Start with a single tyrosine on the target. It sits at the first turns of a helix, just after a proline-rich loop, and it offers a binder both a broad aromatic face and polar atoms to bond with. The target is a DUF7718 family protein from Natrialbaceae, and the chain shown may be only one of its domains. The binder is a nanobody, and residues are counted straight along each chain, not by an antibody numbering scheme.

Target: MTDELEPVWEDWTNGTTQPTARIQQRVYYDHPIVTEFCIQLEYNRAVHYDMDQPAFREVARFDHNIAPNRGHDIREEGLHMDLFPRTEHEKKVEDFPHVPLPYAPKWCRRFLEEQYEHYLGRFEQIAGVKRPERFYD

Starting nanobody: QVQLVESGGGLVQAGGSLRLSCAASGSISSIFAMGWYRQAPGKQRELVAAIDSDGIKDYADSVKGRFTISRDNAKNTVYLQMNSLKPGDTAVYYCNLLLHFIPGGFEYWGQGTQVTVSS

Structure prediction before any mutation:
Amino acid sequence: MTDELEPVWEDWTNGTTQPTARIQQRVYYDHPIVTEFCIQLEYNRAVHYDMDQPAFREVARFDHNIAPNRGHDIREEGLHMDLFPRTEHEKKVEDFPHVPLPYAPKWCRRFLEEQYEHYLGRFEQIAGVKRPERFYD
Amino acid sequence: QVQLVESGGGLVQAGGSLRLSCAASGSISSIFAMGWYRQAPGKQRELVAAIDSDGIKDYADSVKGRFTISRDNAKNTVYLQMNSLKPGDTAVYYCNLLLHFIPGGFEYWGQGTQVTVSS
Repeated sequence: MTDELEPVWEDWTNGTTQPTARIQQRVYYDHPIVTEFCIQLEYNRAVHYDMDQPAFREVARFDHNIAPNRGHDIREEGLHMDLFPRTEHEKKVEDFPHVPLPYAPKWCRRFLEEQYEHYLGRFEQIAGVKRPERFYD
Repeated sequence: QVQLVESGGGLVQAGGSLRLSCAASGSISSIFAMGWYRQAPGKQRELVAAIDSDGIKDYADSVKGRFTISRDNAKNTVYLQMNSLKPGDTAVYYCNLLLHFIPGGFEYWGQGTQVTVSS
């Protein structure tokens, strides 16, 4: 069983001493089976509020767990992505492609890397914050 | 716009072999994975075999040792060699293409090809 917790992507477009966004990844195995993963896009409120310490908040999360009481098993339910902040009208995204479980962590990371501006924008609109302008470069 | 063209299905006796092909054409961006799913009447579509862009293969337990997936990177074509076929392999086989995301779409399916294994 292997556990990896590290940021796999960071956004530094405004040249601050801190990233404005990152993707965190955690994947657990009972080889060859992926037993759990969490791939999460996060926004750093510290950049918005000019704070010295990082203050990451969830923006979007894919997760998977084969344990019966720990969440959802994508082999049975397919991928879905939780959205943050949650609203009455929008709590998650579904209708993702069929992704074989061994490829799912990589696929989810690529999705968030490619779509991060969209989901950060949603977060900002709901939370009432703005990224620095250089982010759109 | 992407099209998948499947071939190689048909009727075969138990113990026989078939080779399925699926060629992807059109506006194809970077391919993340290709694979084969199958669906028997009254059942949900299930993964048979897949191969990702790094060449890592994944097989359903029911076909391991009998089926082999391969890919021709130059032709954007995936193959499924099906040996030692059993009546339980009877299904419509669908090619699946998964792209690295770009605006417009990231999953495509073939029209399906029937594989029938007689006793």

That tyrosine is Y103. In the starting design, F32, A33, A50, D52 and I56 of the binder all touch it, and A50 and I56 add hydrogen bonds from their backbones. Further along the target's helix come W107, a second aromatic surface, and the positive charges of K106 and R110. D52 and D54 form salt bridges with K106, and H100 hydrogen-bonds to R110. On the loop side, L98 rests against P97, V99 and W107, while E107 bonds to H98.

Everything here, structures and rankings alike, is a model's prediction; nobody has tested these proteins at the bench. Each mutant is built on the incumbent, the best design so far, and replaces it only if it ranks higher.

## Mutant 1: positions 52, 56 and 101

The replacements are D to H at position 52, I to M at position 56 and F to G at position 101. This mutant is predicted to bind much worse, so the starting design remains the incumbent. In the incumbent, D52 touches Y103 and pairs with K106, I56 lies on Y103, and F101 rests on Q115. The model can't settle where the mutant sits, so its new contacts are unknown. One likely factor is glycine, which has no side chain to replace phenylalanine's surface.

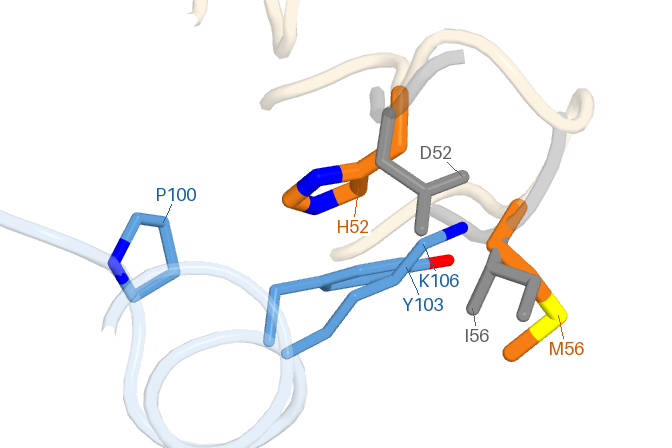
D to H at position 52 and I to M at position 56, near target P100, Y103 and K106; old side chains are gray, new ones orange, target residues blue. Throughout, dashed lines are the polar contacts of just the one model drawn; some don't hold up in repeat predictions, and the text doesn't count them.

## Mutant 2: positions 53 and 98

Next come S to D at position 53 and L to F at position 98. Predicted affinity falls sharply, and the incumbent stays. The new D53 actually gains salt bridges with K106 and R110, where S53 made only slight contact with K106. F98 keeps P97 and V99 and adds H98 and P100, but loses W107. Elsewhere, A33 lets go of Y103, W109 leaves H98, and E107 loses its bond to the H98 side chain. Perhaps the bulkier phenylalanine disturbs its surroundings, at a cost the new charge pairs don't repay.

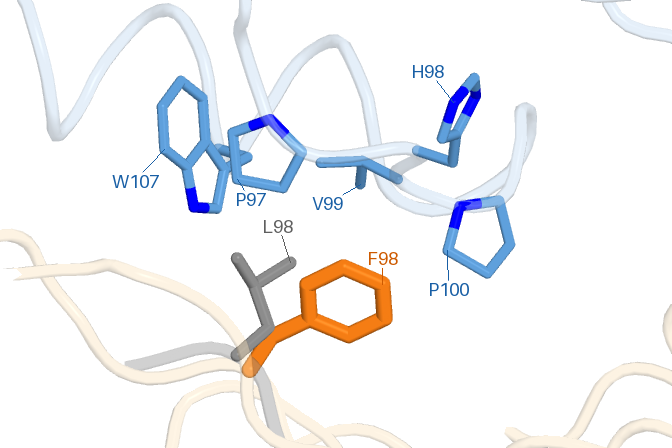
L to F at position 98, with target P97, H98, V99, P100 and W107.

## Mutant 3: positions 32, 99 and 101

Here the replacements are F to Y at position 32, L to F at position 99 and F to L at position 101. The mutant is predicted to bind far worse than the incumbent, which is kept. F32 spans Y103, K106 and W107; L99 only grazes W107; F101 lies on Q115. No reliable placement emerges for the mutant, so the contacts can't say which replacement does the harm.

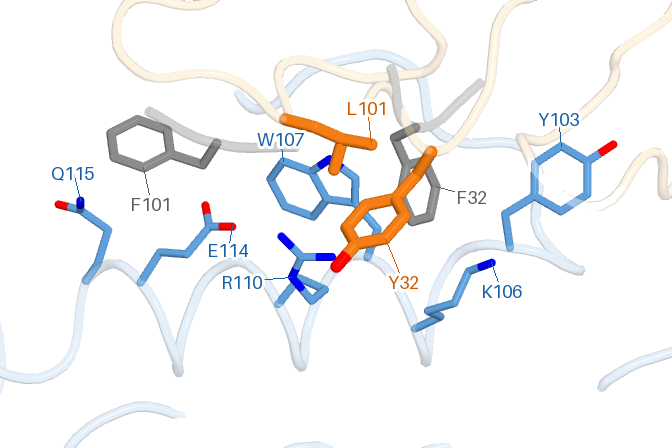
F to Y at position 32 and F to L at position 101, laid onto the earlier design's pose, with target Y103, K106, W107, R110, E114 and Q115.

## Mutant 4: positions 32, 58 and 98

This one combines F to L at position 32, D to N at position 58 and L to V at position 98. It is predicted to diminish binding severely, and the incumbent holds. D58 touches P102, and L98 fills the space between P97, V99 and W107. Valine is shorter than leucine and may fill that space less well, but the binding pose is again unresolved and the three replacements can't be separated.

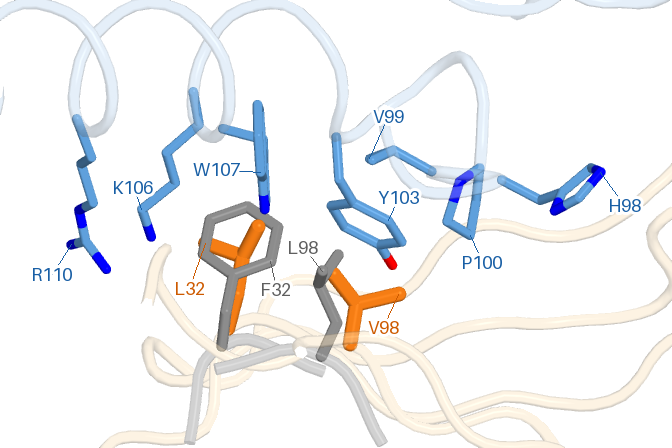
F to L at position 32 and L to V at position 98, with target H98, V99, P100, Y103, K106, W107 and R110.

## Mutant 5: positions 30 and 54

Two replacements now: S to N at position 30 and D to N at position 54. The mutant is predicted to bind better and becomes the incumbent. Position 30 has no lasting target contact before or after. N54 gives up the salt bridge with K106 and keeps only a light touch, and D52 loses its salt bridge too. In exchange, A50 reaches P100, and the backbone of L99 hydrogen-bonds to W107. Those gains may offset the lost charge pairs, though the contacts don't prove it.

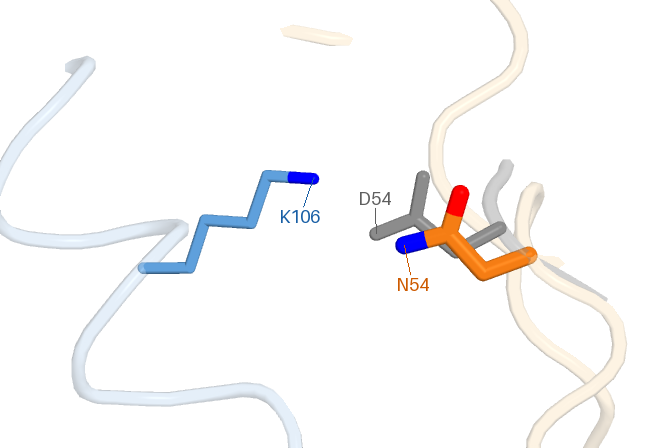
D to N at position 54, beside target K106.

## Mutant 6: positions 54 and 99

On the new incumbent, N becomes L at position 54 and L becomes R at position 99. Predicted affinity is lower, so the incumbent stays. L54 brushes K106 just as N54 did, R99 keeps the backbone bond to W107, and F101 even gains contact with E114. Nothing in these contacts explains the decline.

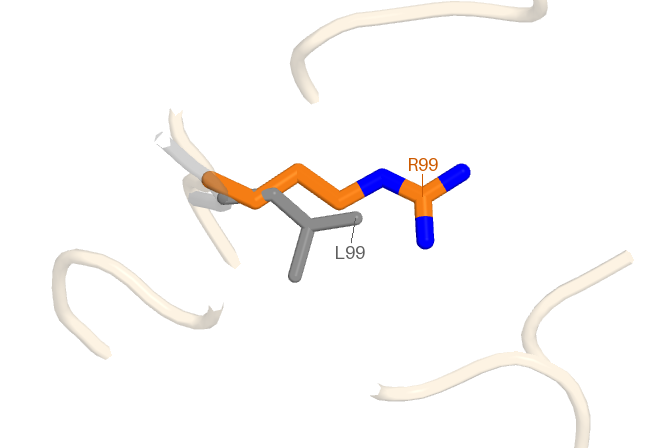
L to R at position 99, with no target residue close enough to be drawn.

## Mutant 7: positions 98 and 107

The replacements are L to R at position 98 and E to Y at position 107. Binding is predicted to be much worse, and the incumbent is retained. L98 sits among P97, V99 and W107; E107 lies on P97 and uses its side chain to bond both the backbone and the side chain of H98. The model finds no dependable pose for the mutant. A plausible reason is that arginine's charge suits a greasy spot poorly, though the change at 107 could matter as much.

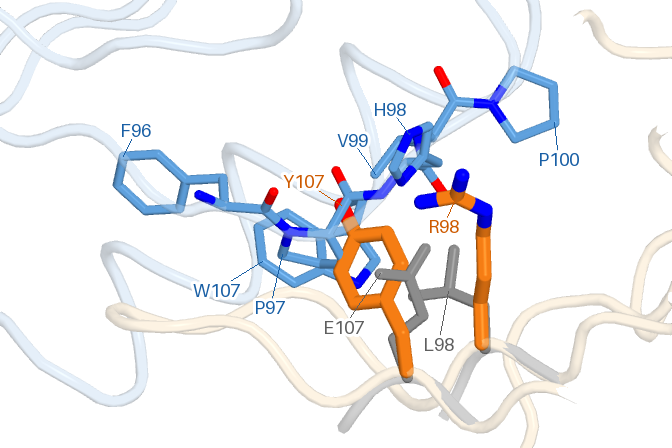
L to R at position 98 and E to Y at position 107, laid onto the earlier design's pose, with target F96, P97, H98, V99, P100 and W107.

## Mutant 8: positions 32, 101 and 106

Now F to L at position 32, F to Y at position 101 and F to W at position 106. This mutant is predicted to boost binding, and it takes over as the incumbent. L32 keeps Y103 and W107 but drops K106. Y101 holds W107, F111 and Q115, adds E114, and hydrogen-bonds to Q115. F106 had no steady contact in the previous incumbent; W106 covers F96, P97, W107 and F111. H100 trades its bond to R110 for contact with K106. Tryptophan's large aromatic surface probably suits this patch, but the three replacements arrive together and share the credit.

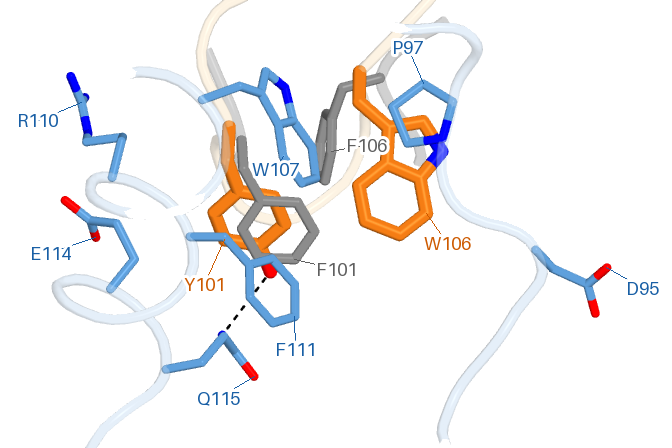
F to Y at position 101 and F to W at position 106, with target D95, P97, W107, R110, F111, E114 and Q115.

## Mutant 9: positions 32 and 98

This mutant takes L back to F at position 32 and L to F at position 98. It is predicted to bind far worse, and the incumbent remains. L32 touches Y103 and W107, and L98 holds P97, V99 and W107. With no trustworthy pose, the mutant's contacts stay unknown; crowding from two larger side chains is one possibility.

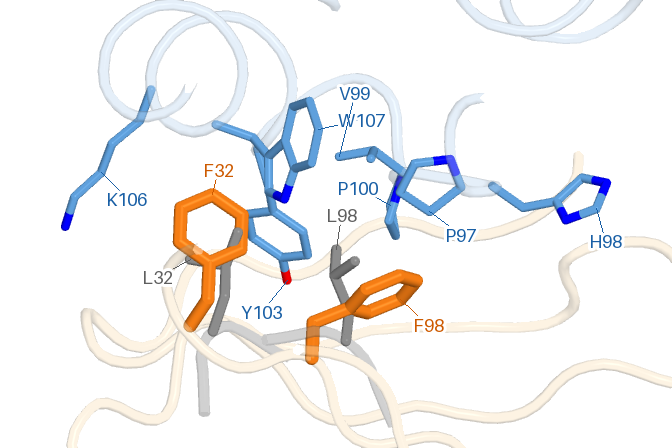
L to F at positions 32 and 98, with target P97, H98, V99, P100, Y103, K106 and W107.

## Mutant 10: positions 32 and 107

L to F at position 32 returns, paired with E to Q at position 107. Predicted affinity drops heavily, and the incumbent stands. F32 regains K106 alongside Y103 and W107. Q107 still touches P97 but loses the side-chain bond to the backbone of H98. Y101 also loses W107 and its bond to Q115, and H100 leaves K106. Glutamine lacks glutamate's negative charge, which may weaken its hold on H98.

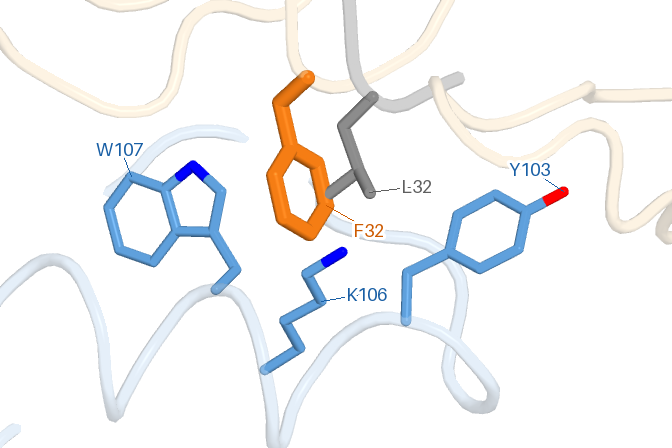
L to F at position 32, with target Y103, K106 and W107.

## Mutant 11: positions 32, 56 and 58

The set is L to F at position 32, I to D at position 56 and D to N at position 58. The mutant is predicted to bind worse, leaving the incumbent in place. F32 again adds K106, and N58 gains both contact and a hydrogen bond with Y103. D56 keeps its backbone bond to Y103 but loses the side-chain contact, perhaps because a charged group suits an aromatic ring less than isoleucine does. The backbone bond from I51 to Y103 goes, as does Y101's contact with W107, while H100 swaps K106 for a bond to R110.

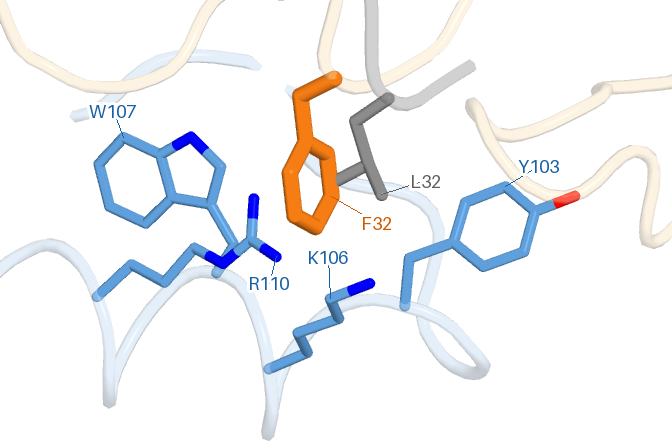
L to F at position 32, with target Y103, K106, W107 and R110.

## Mutant 12: positions 32 and 58

This mutant keeps L to F at position 32 and D to N at position 58, with I56 left alone. Binding is predicted to weaken, and the incumbent is unchanged. F32 and N58 make the same gains as before, and E107 now touches H98. Yet I56 comes off Y103, H100 off K106 and Y101 off W107. The local gains may simply fail to cover those losses.

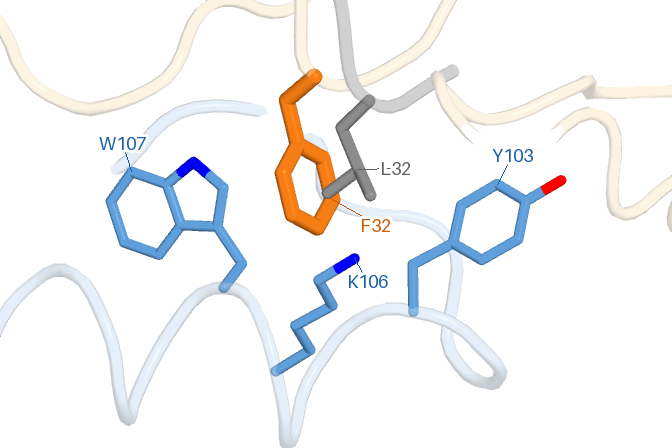
L to F at position 32, with target Y103, K106 and W107.

## Mutant 13: positions 32, 33 and 58

To the same pair, this mutant adds A to L at position 33. It too is predicted to bind worse than the incumbent, which stays. L33 reaches P100 as well as Y103, N58 bonds to Y103 through both backbone and side chain, and the backbone of Y101 bonds to E114. Against that, A50 leaves P100, and I51 and D52 lose their backbone bonds to Y103. The larger leucine may shift its neighbors.

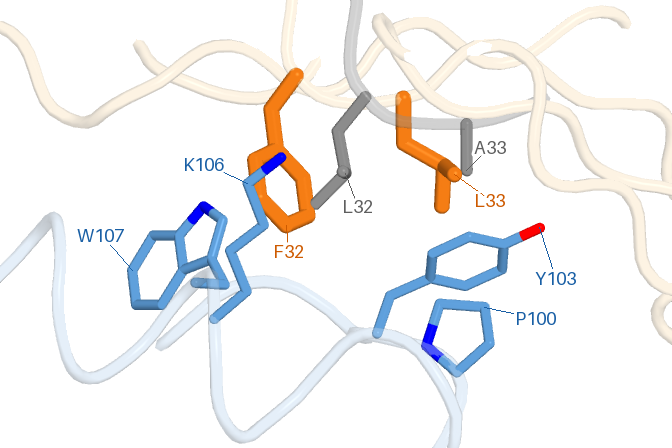
L to F at position 32 and A to L at position 33, with target P100, Y103, K106 and W107.

## Mutant 14: positions 54, 100 and 102

Here N goes back to D at position 54, H to G at position 100 and I to S at position 102. Predicted affinity falls, and the incumbent survives. D54 only grazes K106. G100 gives up K106 for a faint touch on W107, S102 loses a slight contact with R110, and Y101 loses W107 and its bond to Q115, although E107 gains H98. Glycine's missing side chain is a likely contributor, not an isolated cause.

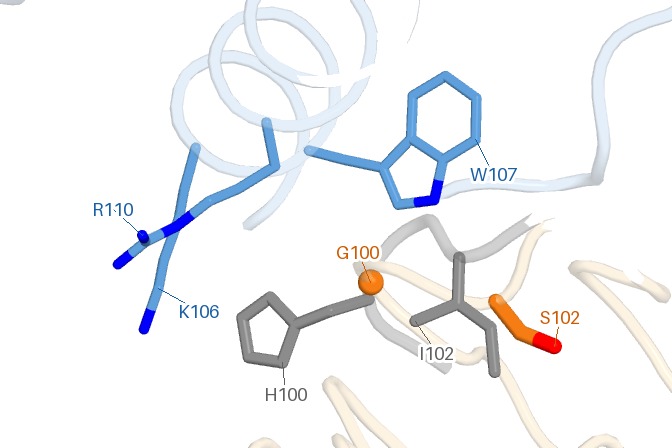
H to G at position 100 and I to S at position 102, with target K106, W107 and R110.

## Mutant 15: positions 32 and 56

The replacements are L to F at position 32 and I to D at position 56, with D58 kept. The mutant is predicted to bind much worse, so the incumbent is kept. D56 again loses its side-chain contact with Y103, I51 loses its backbone bond there, and Y101 leaves W107. Mutant 11 differs only in having N58 and falls less far, so N58's extra bond to Y103 may soften the damage in that setting.

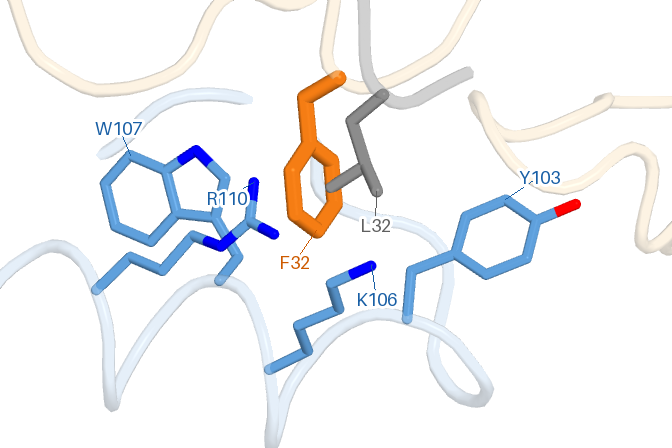
L to F at position 32, with target Y103, K106, W107 and R110.

## The final design

The overall best is mutant 8, which carries N30, L32, N54, Y101 and W106. It is predicted to bind better than the starting design, with moderate confidence in its modelled interface.

Final nanobody: QVQLVESGGGLVQAGGSLRLSCAASGSISNILAMGWYRQAPGKQRELVAAIDSNGIKDYADSVKGRFTISRDNAKNTVYLQMNSLKPGDTAVYYCNLLLHYIPGGWEYWGQGTQVTVSS

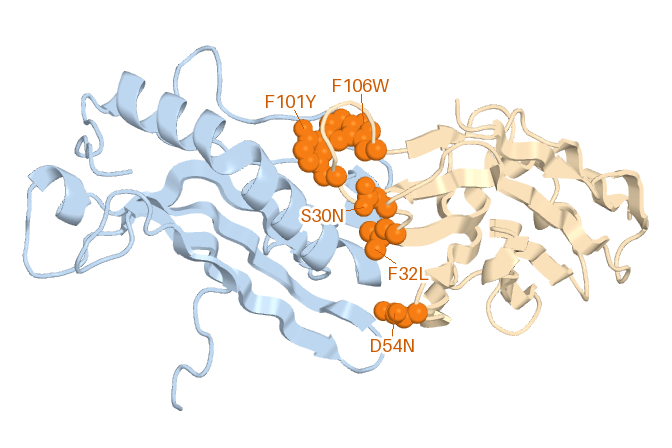
The whole final complex, with the target pale blue, the binder pale orange, and the side chains that differ from the start shown as orange spheres.

## What this target wants

The predictions favor a binder that surrounds Y103 with small and greasy side chains and backbone hydrogen bonds: A33, A50, I51 and I56, with D52 alongside. Both mutants with aspartate at 56 lose greasy contact with Y103 and rank lower, though always with F32 present.

At 98, leucine looks well matched to P97, V99 and W107. Phenylalanine, valine and arginine there all appear in mutants that rank far lower, but never alone. Glutamate at 107 deserves similar caution, because its side chain holds the backbone of H98 and neither tyrosine nor glutamine appears in a successful mutant.

Toward the far end of the site, broad aromatics are favored: W106 over F96, P97, W107 and F111, and Y101 with its added bond to Q115. Leucine at 32 works beside them, yet it also appears in a mutant that fails badly, so its value may depend on its partners.

Finally, don't chase charge pairs for their own sake. Losing the salt bridges to K106 accompanies a predicted gain, and adding new ones through D53 doesn't rescue its mutant. What the predictions reward is a close fit around Y103 and W107, with a few well-placed hydrogen bonds.